# Design review: a minibinder against a DUF4296 domain-containing protein

The binder covers a largely helical surface on the DUF4296 domain-containing protein of Jiulongibacter sediminis, where tyrosine and phenylalanine rings lie among polar and charged side chains.

Target sequence: MITLLFASCGKPDAPDNLIDESTMVNILTELQLAESEVGRLSLQSYDSAVVAFQFSKAETLKKYGVDSLAYITSYNYYGEHPREFSFIFQDVEARLKELEDQQKGGRIERKENERPTYE

Starting binder, 87 residues: EKLSVVIALARQIEFDLSTLSRFVKDKNIPEPQAPQELADALEELLEKVEDADDDDDDDEEEEALEQAVILKFYTDQLRNAVLDRAQ

Predicted structure:
Amino acid sequence: MITLLFASCGKPDAPDNLIDESTMVNILTELQLAESEVGRLSLQSYDSAVVAFQFSKAETLKKYGVDSLAYITSYNYYGEHPREFSFIFQDVEARLKELEDQQKGGRIERKENERPTYE
Amino acid sequence: EKLSVVIALARQIEFDLSTLSRFVKDKNIPEPQAPQELADALEELLEKVEDADDDDDDDEEEEALEQAVILKFYTDQLRNAVLDRAQ
């Protein structure tokens, strides 16, 4: 009768609204840029750096229309599936390199293909 | 390609662990050994990267990337736990 409860100790549940890999690539790329920008600002304290990053994270999630619970659940799911997560991070780094090359070629703002202006 | 991703993740992990170490010291929080274990695993990973770069072996590069992703995930979980305790 109570055999429904299980697996929560071993793996987090993956909800039906799991953020797909393509959207996770976009989110993580922007979070990586935000973390890099926080580091360059040389904020006065690590508490200030943490607050600045949390703000950028909230703005990024809002931009892609996902709530923080969906992001946390998706991050935990992918973290427990490192092969899948490695494909996501490979695409993130490819995106970051593409943006770096675009900055060297000139500054271009676009809305069609999610090409942020950050390096 | 994969090795550059590994290096980028390793730099993020190193920065996160250094930040946690300072934060724990500043707050006088008793810290478990997990951050040191992650730092040791990261150093071992970076040695593998240098060896794989010499051989240009795709299988070694893929293994290093998966390990870097695992270490990044555990580092994030540790950071979140430590920051939650400080609040």
């Amino acid at each position: 009768m109570i055999t429904l409860l299980f697996a929560s100790c071993g793996k987090p549940d993956a909800p039906d609204n799991l953020i797909d890999e393509s959207t996770m690539v976009n989110i993580l790329t922007e979070l990586q840029l935000a973390e890099s920008e926080v580091g360059r600002l040389s904020l006065q304290s690590y508490d200030s750096a943490v607050v600045a990053f949390q703000f950028s994270k909230a703005e990024t999630l809002k931009k892609y229309g996902v709530d923080s619970l969906a992001y946390i659940t998706s991050y935990n799911y992918y973290g427990e599936h490192p092969r899948e997560f490695s494909f996501i991070f490979q695409d993130v780094e490819a995106r970051l390199k593409e943006l770096e090359d675009q900055q060297k070629g000139g500054r271009i703002e676009r809305k069609e293909n999610e090409r942020p202006t950050y390096e | 390609e994969k090795l550059s991703v590994v290096i980028a993740l390793a730099r993020q992990i190193e920065f996160d662990l250094s930040t946690l170490s300072r934060f724990v010291k500043d707050k006088n929080i008793p810290e478990p050994q997990a951050p040191q274990e992650l730092a040791d695993a990261l150093e071992e990973l970076l040695e593998k990267v240098e060896d794989a770069d010499d051989d240009d072996d795709d299988d070694e590069e893929e293994e290093a990337l998966e390990q870097a992703v695992i270490l990044k995930f555990y580092t994030d979980q540790l950071r979140n736990a430590v920051l939650d305790r400080a609040q």

The structures and binding outcomes described here all come from computational prediction, and none is measured.

At the start, binder helix 3 lies along the target from Tyr75 to Gln90, while helix 1 reaches target Phe89, Gln90 and Glu93 at one end and Tyr46 at the other. Each design is built on and compared with the best so far, called the reference.

## Helices 1 and 3 and the scaffold between them

For K2T/F15L, predicted binding to the target is lower. Binder Lys2, at the start of helix 1, rests against target Gln90, while Phe15 has no stable contact. The shorter threonine may fail to reach Gln90, or leucine may support the fold less well, but the design has no reliable bound structure to settle this. Neither swap is kept.

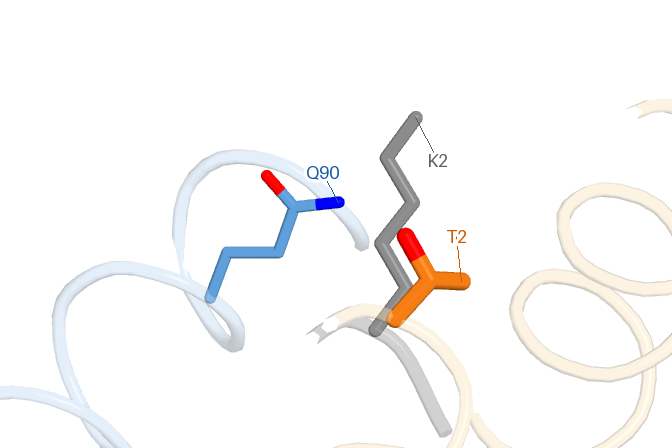
K2T beside target Gln90, with the old side chain in gray, the new one in orange and the target residue in blue. Each close-up shows one of several predicted models, with close polar atoms joined by dashes; a bond that most other predictions lack is treated as absent in the text.

T19Q/F73W in the binder is expected to lower affinity for the target sharply, so the reference stands. Binder Thr19 only grazes target Tyr46, whereas Phe73 on helix 3 lies against target Tyr75, Asn76 and Gly79. The design cannot be placed with confidence. The larger tryptophan may crowd that site, although the two swaps are not tested apart.

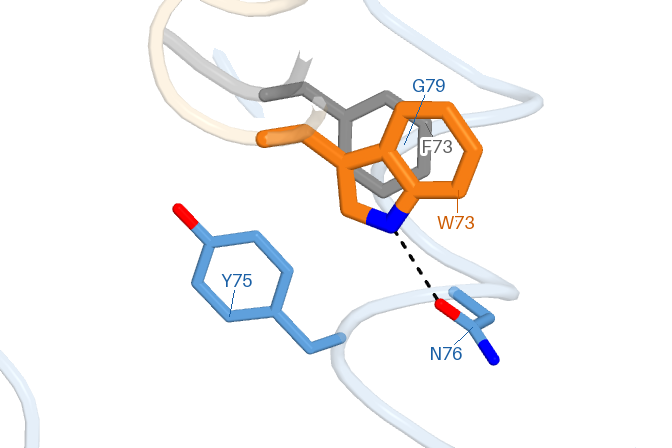
F73W with target Tyr75, Asn76 and Gly79.

Binding is evaluated for I29L/A34P, which is predicted neither to help nor to hurt. Binder position 29 is in a loop and position 34 in helix 2. Neither holds a contact with the target before or after, which fits the neutral result. The swaps are not carried forward.

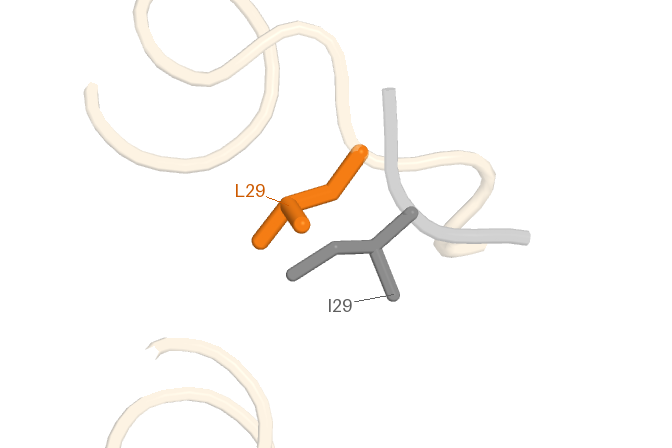
I29L, with no target residue near enough to be drawn.

Flag on L9I/Q12M: a possible no-op for predicted affinity. On helix 1, Ile9 meets target Phe89 as leucine does, and Met12 settles against target Gln32, which glutamine only brushes. Elsewhere, binder Arg22 loses its hydrogen bond and packing with target Tyr46. Gain and loss may cancel, and the reference is unchanged.

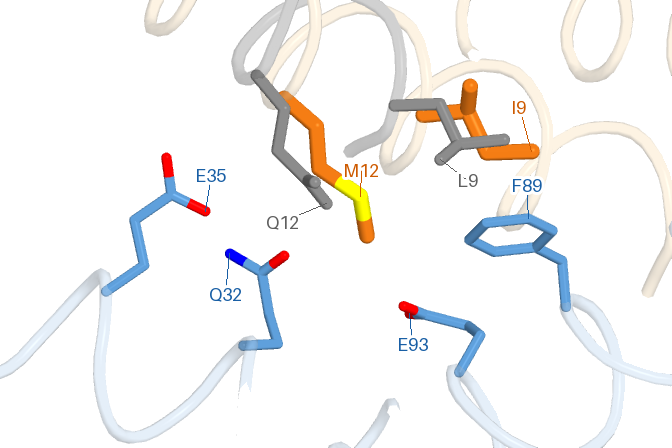
L9I/Q12M with target Gln32, Glu35, Phe89 and Glu93.

## Helix 3 and the target from Tyr75 to Gln90

L65S/E66T, applied to this binder, is predicted to yield a much looser binder of the target and is dropped. Binder Leu65 covers target Ser86 and Gln90, and Glu66 forms a salt bridge with target Arg83. No dependable pose emerges afterwards. Short, neutral hydroxyl side chains probably replace neither the nonpolar surface nor the charge pairing.

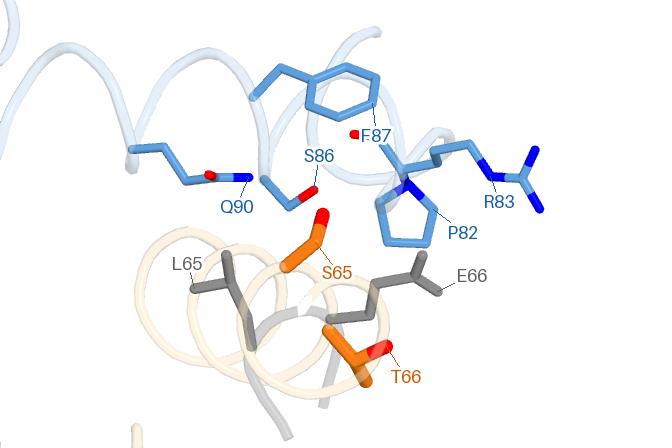
L65S/E66T laid onto the reference pose, with target Pro82, Arg83, Ser86, Phe87 and Gln90.

Due to R22K/V69A, the modelled interaction is severely undermined. In the reference, binder Arg22 hydrogen-bonds to target Tyr46, and Val69 nestles among target Phe85, Ser86 and Phe89. Lysine has less reach than arginine, and alanine fills less of this aromatic patch than valine. Either could explain why the design finds no clear placement, and both are discarded.

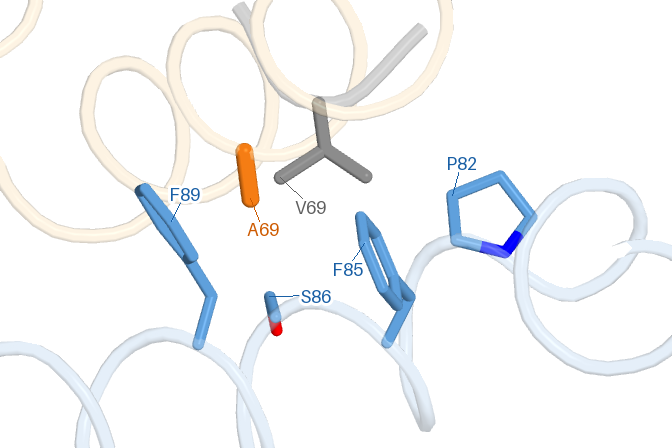
V69A with target Pro82, Phe85, Ser86 and Phe89.

For V69S/I70V, computed binding to the target is far lower. Serine would bring a hydroxyl up to target Phe85 and Phe89, whose rings offer it no strong partner, while valine shortens the binder side chain that leans on target Pro82. Lost nonpolar packing is a plausible cause, though the bound structure is uncertain. The reference stays.

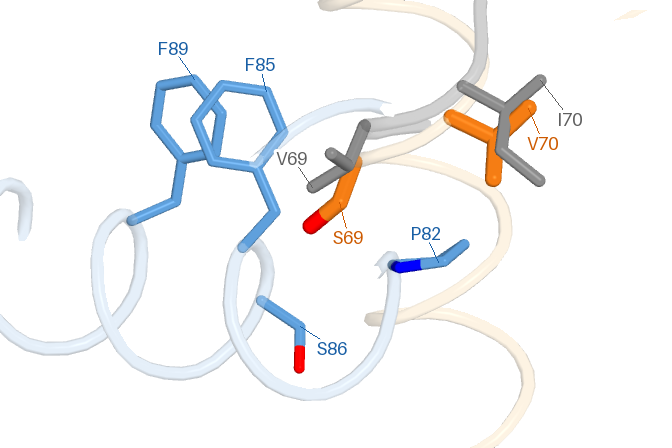
V69S/I70V with target Pro82, Phe85, Ser86 and Phe89.

E62Q/V69A/F73W in the binder is expected to leave affinity for the target intact. Ala69 keeps target Phe85 and Phe89 but lets go of Ser86, to which Gln62 now hydrogen-bonds. Trp73 stays on target Tyr75 and Gly79, hydrogen-bonds to Asn76 and extends to Phe85, and binder Glu66 gains contact with target Pro82.

V69A and F73W each appear above in a design with a large predicted loss, so context matters. The smaller residue at 69 may make room for the larger ring a helical turn away, or Gln62 may compensate. With no net gain, the design is not adopted.

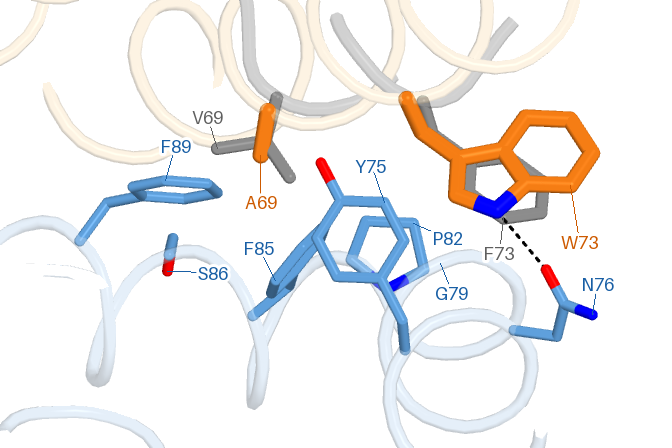
V69A/F73W with target Tyr75, Asn76, Gly79, Phe85 and Phe89 among the residues drawn.

Binding is evaluated for L9F/D76I, which is predicted to hurt it badly. Binder Asp76 lies on target Tyr75 and forms a hydrogen bond that an isoleucine side chain cannot make. On helix 1, phenylalanine adds bulk where Leu9 already meets target Phe89. Without a trustworthy pose, either remains a possible cause, and neither is kept.

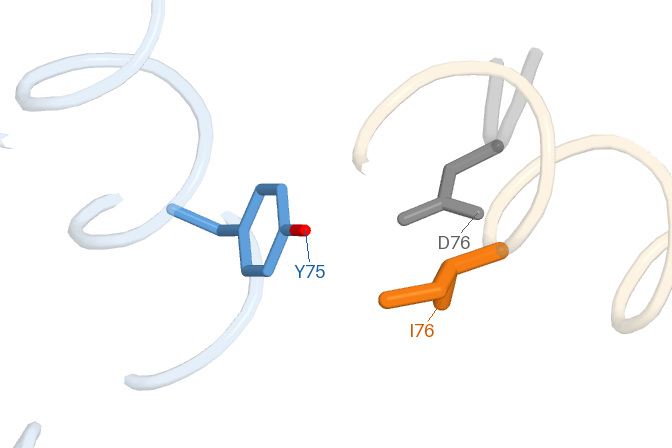
D76I beside target Tyr75.

## The Glu93 edge and the central face

Flag on E1S/A8S: a possible affinity gain in the prediction, making this design the reference. Binder Ala8 on helix 1 hardly reaches target Glu93, whereas the serine hydroxyl hydrogen-bonds to it. Position 1 has no stable contact either way. Binder Glu62 also gains a hydrogen bond to target Ser86, and Glu66 meets target Pro82, while Arg22 leaves target Tyr46 and Gln77 loses its bond to target Asn76. The Glu93 bond is an attractive explanation, but it is not isolated.

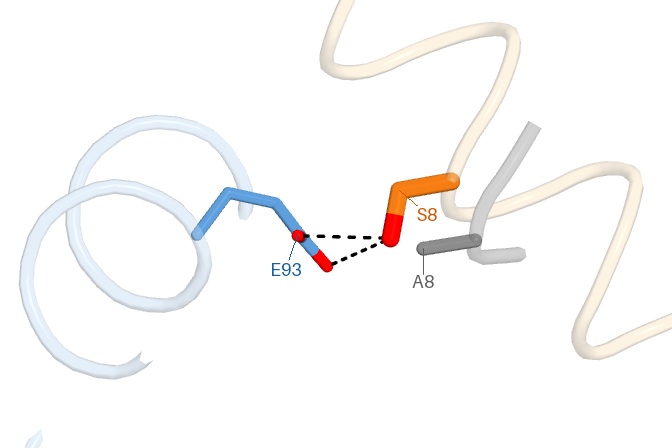
A8S beside target Glu93.

K2R/S8T, applied to this binder, yields a looser predicted binder of the target and is set aside. Thr8 retains the hydrogen bond to target Glu93, and Arg2 skims target Gln90 just as Lys2 now does. The contacts do not explain the loss.

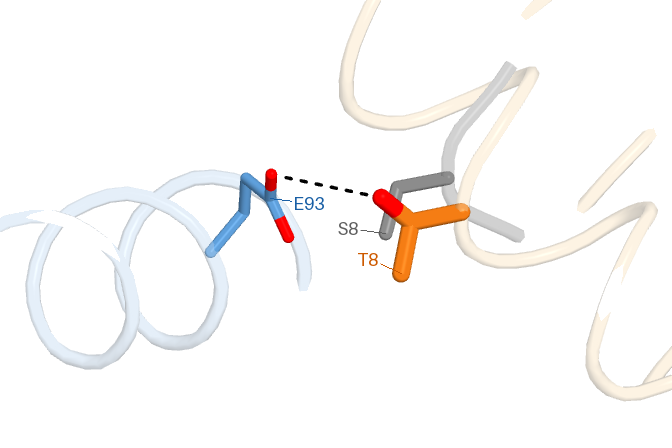
S8T beside target Glu93.

Due to F73Y/T75V, the computed interaction is greatly undermined. Binder Tyr73 still meets target Tyr75, Asn76 and Gly79, and binder position 75 has no lasting contact before or after. Farther along helix 3, however, Glu62 loses its bond to target Ser86 and Leu83 leaves target Val50. The added hydroxyl or the nearby valine may shift how the helix sits. The reference holds.

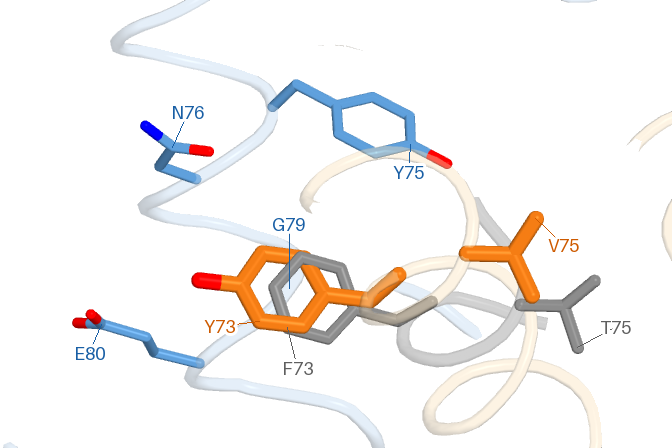
F73Y/T75V with target Tyr75, Asn76, Gly79 and Glu80.

For S8R/V69H/D76F, predicted binding to the target is much lower. The swaps replace the side chains that hydrogen-bond to target Glu93 and Tyr75, and put a larger, polar ring where Val69 fits among target Pro82, Phe85, Ser86 and Phe89. No reliable complex results, so the loss cannot be apportioned. None is retained.

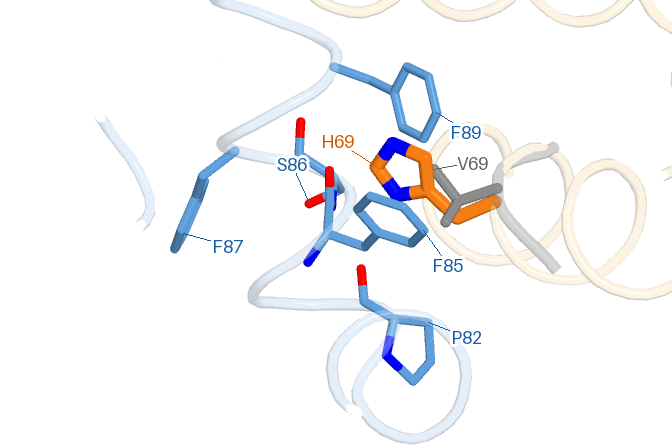
V69H laid onto the reference pose, with target Pro82, Phe85, Ser86, Phe87 and Phe89.

## The Tyr46 end and the surface around Phe89

F23L/K27R in the binder is expected to raise affinity for the target, and both swaps are carried forward. In the reference, these helix 1 positions already engage the target, Phe23 against Tyr46 and Lys27 in a salt bridge with Asp47. Leu23 and Arg27 keep the same partners, so the contacts alone do not account for the gain. Leucine may fit the ring more comfortably, or arginine's broad guanidinium may pair better with the carboxylate.

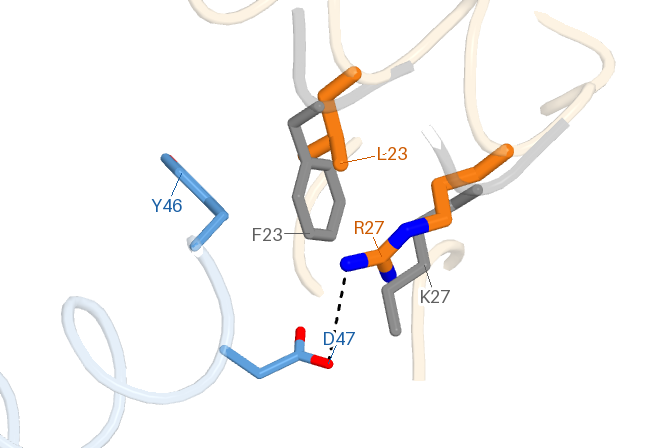
F23L/K27R with target Tyr46 and Asp47.

Binding is evaluated for V5T/T19Q/E62Q, which is predicted to help, and the design becomes the reference. Binder Val5 rests on target Gln90 and Glu93. Threonine, similar in shape but bearing a hydroxyl, lies against Phe89 and Gln90 and hydrogen-bonds to Glu93, with backbone bonding as well. Binder Ser4 gains a bond to Glu93 as Ser8 loses its own. Gln19 stays on target Tyr46, and Gln62 keeps the bond to target Ser86. The contacts change most around position 5, though any of the swaps may contribute.

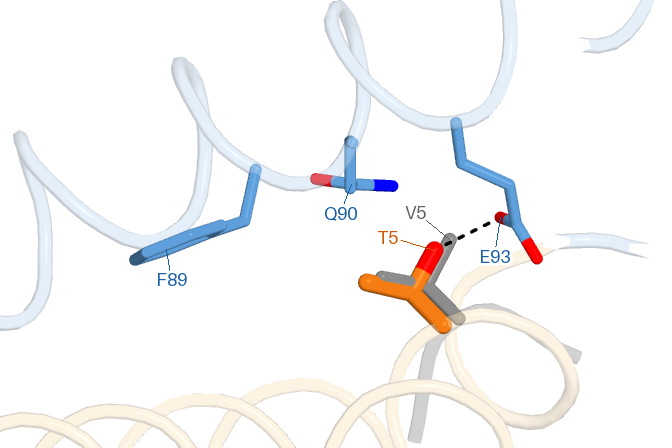
V5T with target Phe89, Gln90 and Glu93.

Flag on V69A/K72Y/F73W: a possible large loss of predicted affinity. Ala69 gives up target Pro82 and Ser86, Tyr72 takes lysine's place against target Phe89, and Trp73 again reaches target Phe85 and bonds to Asn76. Binder Arg22 regains target Tyr46, but Leu83 leaves it, and Gln12 loses a hydrogen bond to target Gln32.

The Ala69 and Trp73 pairing, tolerated earlier, therefore does not transfer reliably. The bulk of Tyr72 or intervening swaps such as T19Q could be responsible. The reference is unchanged.

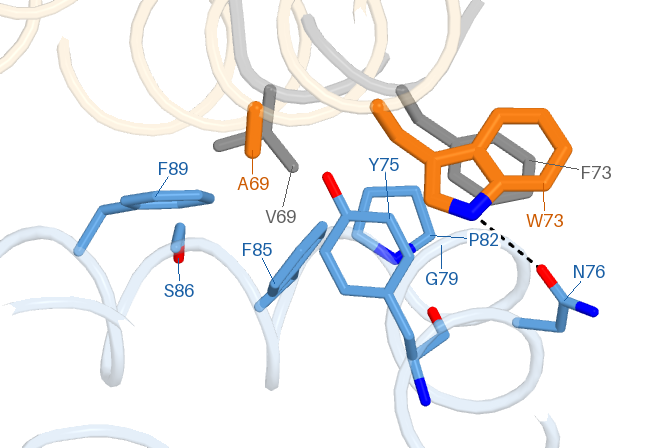
V69A/F73W with target Tyr75, Asn76, Gly79, Pro82, Phe85, Ser86 and Phe89.

V49I/L83N, applied to this binder, is predicted to yield a tighter binder of the target, and both swaps are kept. Near the end of helix 3, Asn83 preserves leucine's contact with target Tyr46 and adds a hydrogen bond. An amide suits tyrosine, which offers a hydroxyl as well as a ring. Position 49 on helix 2 stays off the target, although isoleucine could help through the binder's own packing.

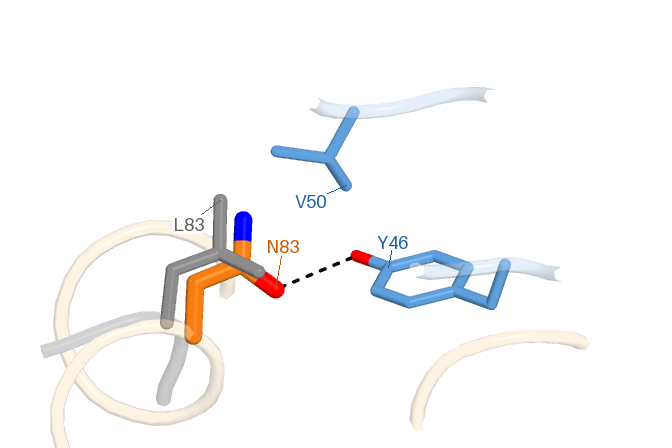
L83N with target Tyr46 and Val50.

Due to R27E/V69Y, the modelled interaction is heavily undermined, and the swaps are dropped. Glutamate puts a negative charge where binder Arg27 pairs with target Asp47, and tyrosine is far bulkier than the valine beside target Phe85 and Phe89. Repulsion and crowding are both plausible, but the design has no dependable pose to check them against.

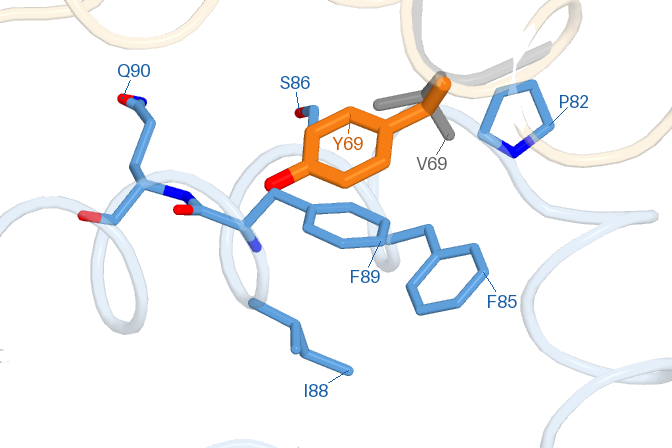
V69Y with target Pro82, Phe85, Ser86, Ile88, Phe89 and Gln90.

## The whole interface

The best design overall is the one that adds V49I/L83N, carrying E1S/V5T/A8S/T19Q/F23L/K27R/V49I/E62Q/L83N in all. Its predicted binding is far better than that of the starting binder, and its interface is modelled with confidence.

Final binder: SKLSTVISLARQIEFDLSQLSRLVKDRNIPEPQAPQELADALEELLEKIEDADDDDDDDEEQEALEQAVILKFYTDQLRNAVNDRAQ

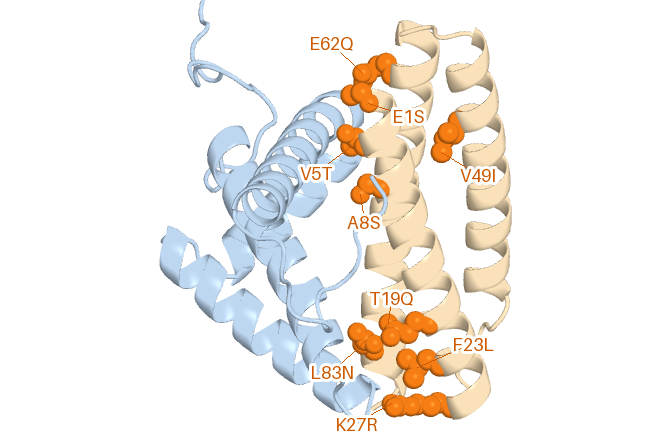
The final complex, with the target in pale blue, the binder in pale orange and side chains that differ from the start as orange spheres.

The predictions favor keeping the nonpolar center of helix 3: Val69 against target Pro82, Phe85, Ser86 and Phe89, and Phe73 over target Tyr75, Asn76 and Gly79, flanked by binder Leu65 and Ile70. Binder Leu9 and Lys72 also cover target Phe89. Around this center, the best design matches charges, with Glu66 at target Arg83, Arg27 at target Asp47 and Arg79 at target Glu35. Binder Asp16 remains near the like-charged Glu35, and no swap tests it.

The predicted gains come from designs that alter the edges, always through combined swaps. Target Glu93 appears to prefer small hydroxyl side chains, Thr5 and Ser8, with Ser8 supplying the hydrogen bond in the final model. Target Tyr46 is suited by a mix of leucine and amides, Leu23, Gln19 and Asn83. Binder Gln12, Gln62 and Asp76 provide hydrogen bonds to target Gln32, Ser86 and Tyr75, respectively.

The predictions disfavor designs with polar or bulky residues at binder position 69, short polar ones at 65 and 66, hydrophobic ones at 76 or an acid at 27, though none of these swaps is tested alone. Alanine at 69 and a larger ring at 73 at best break even, so valine and phenylalanine remain the favored pair.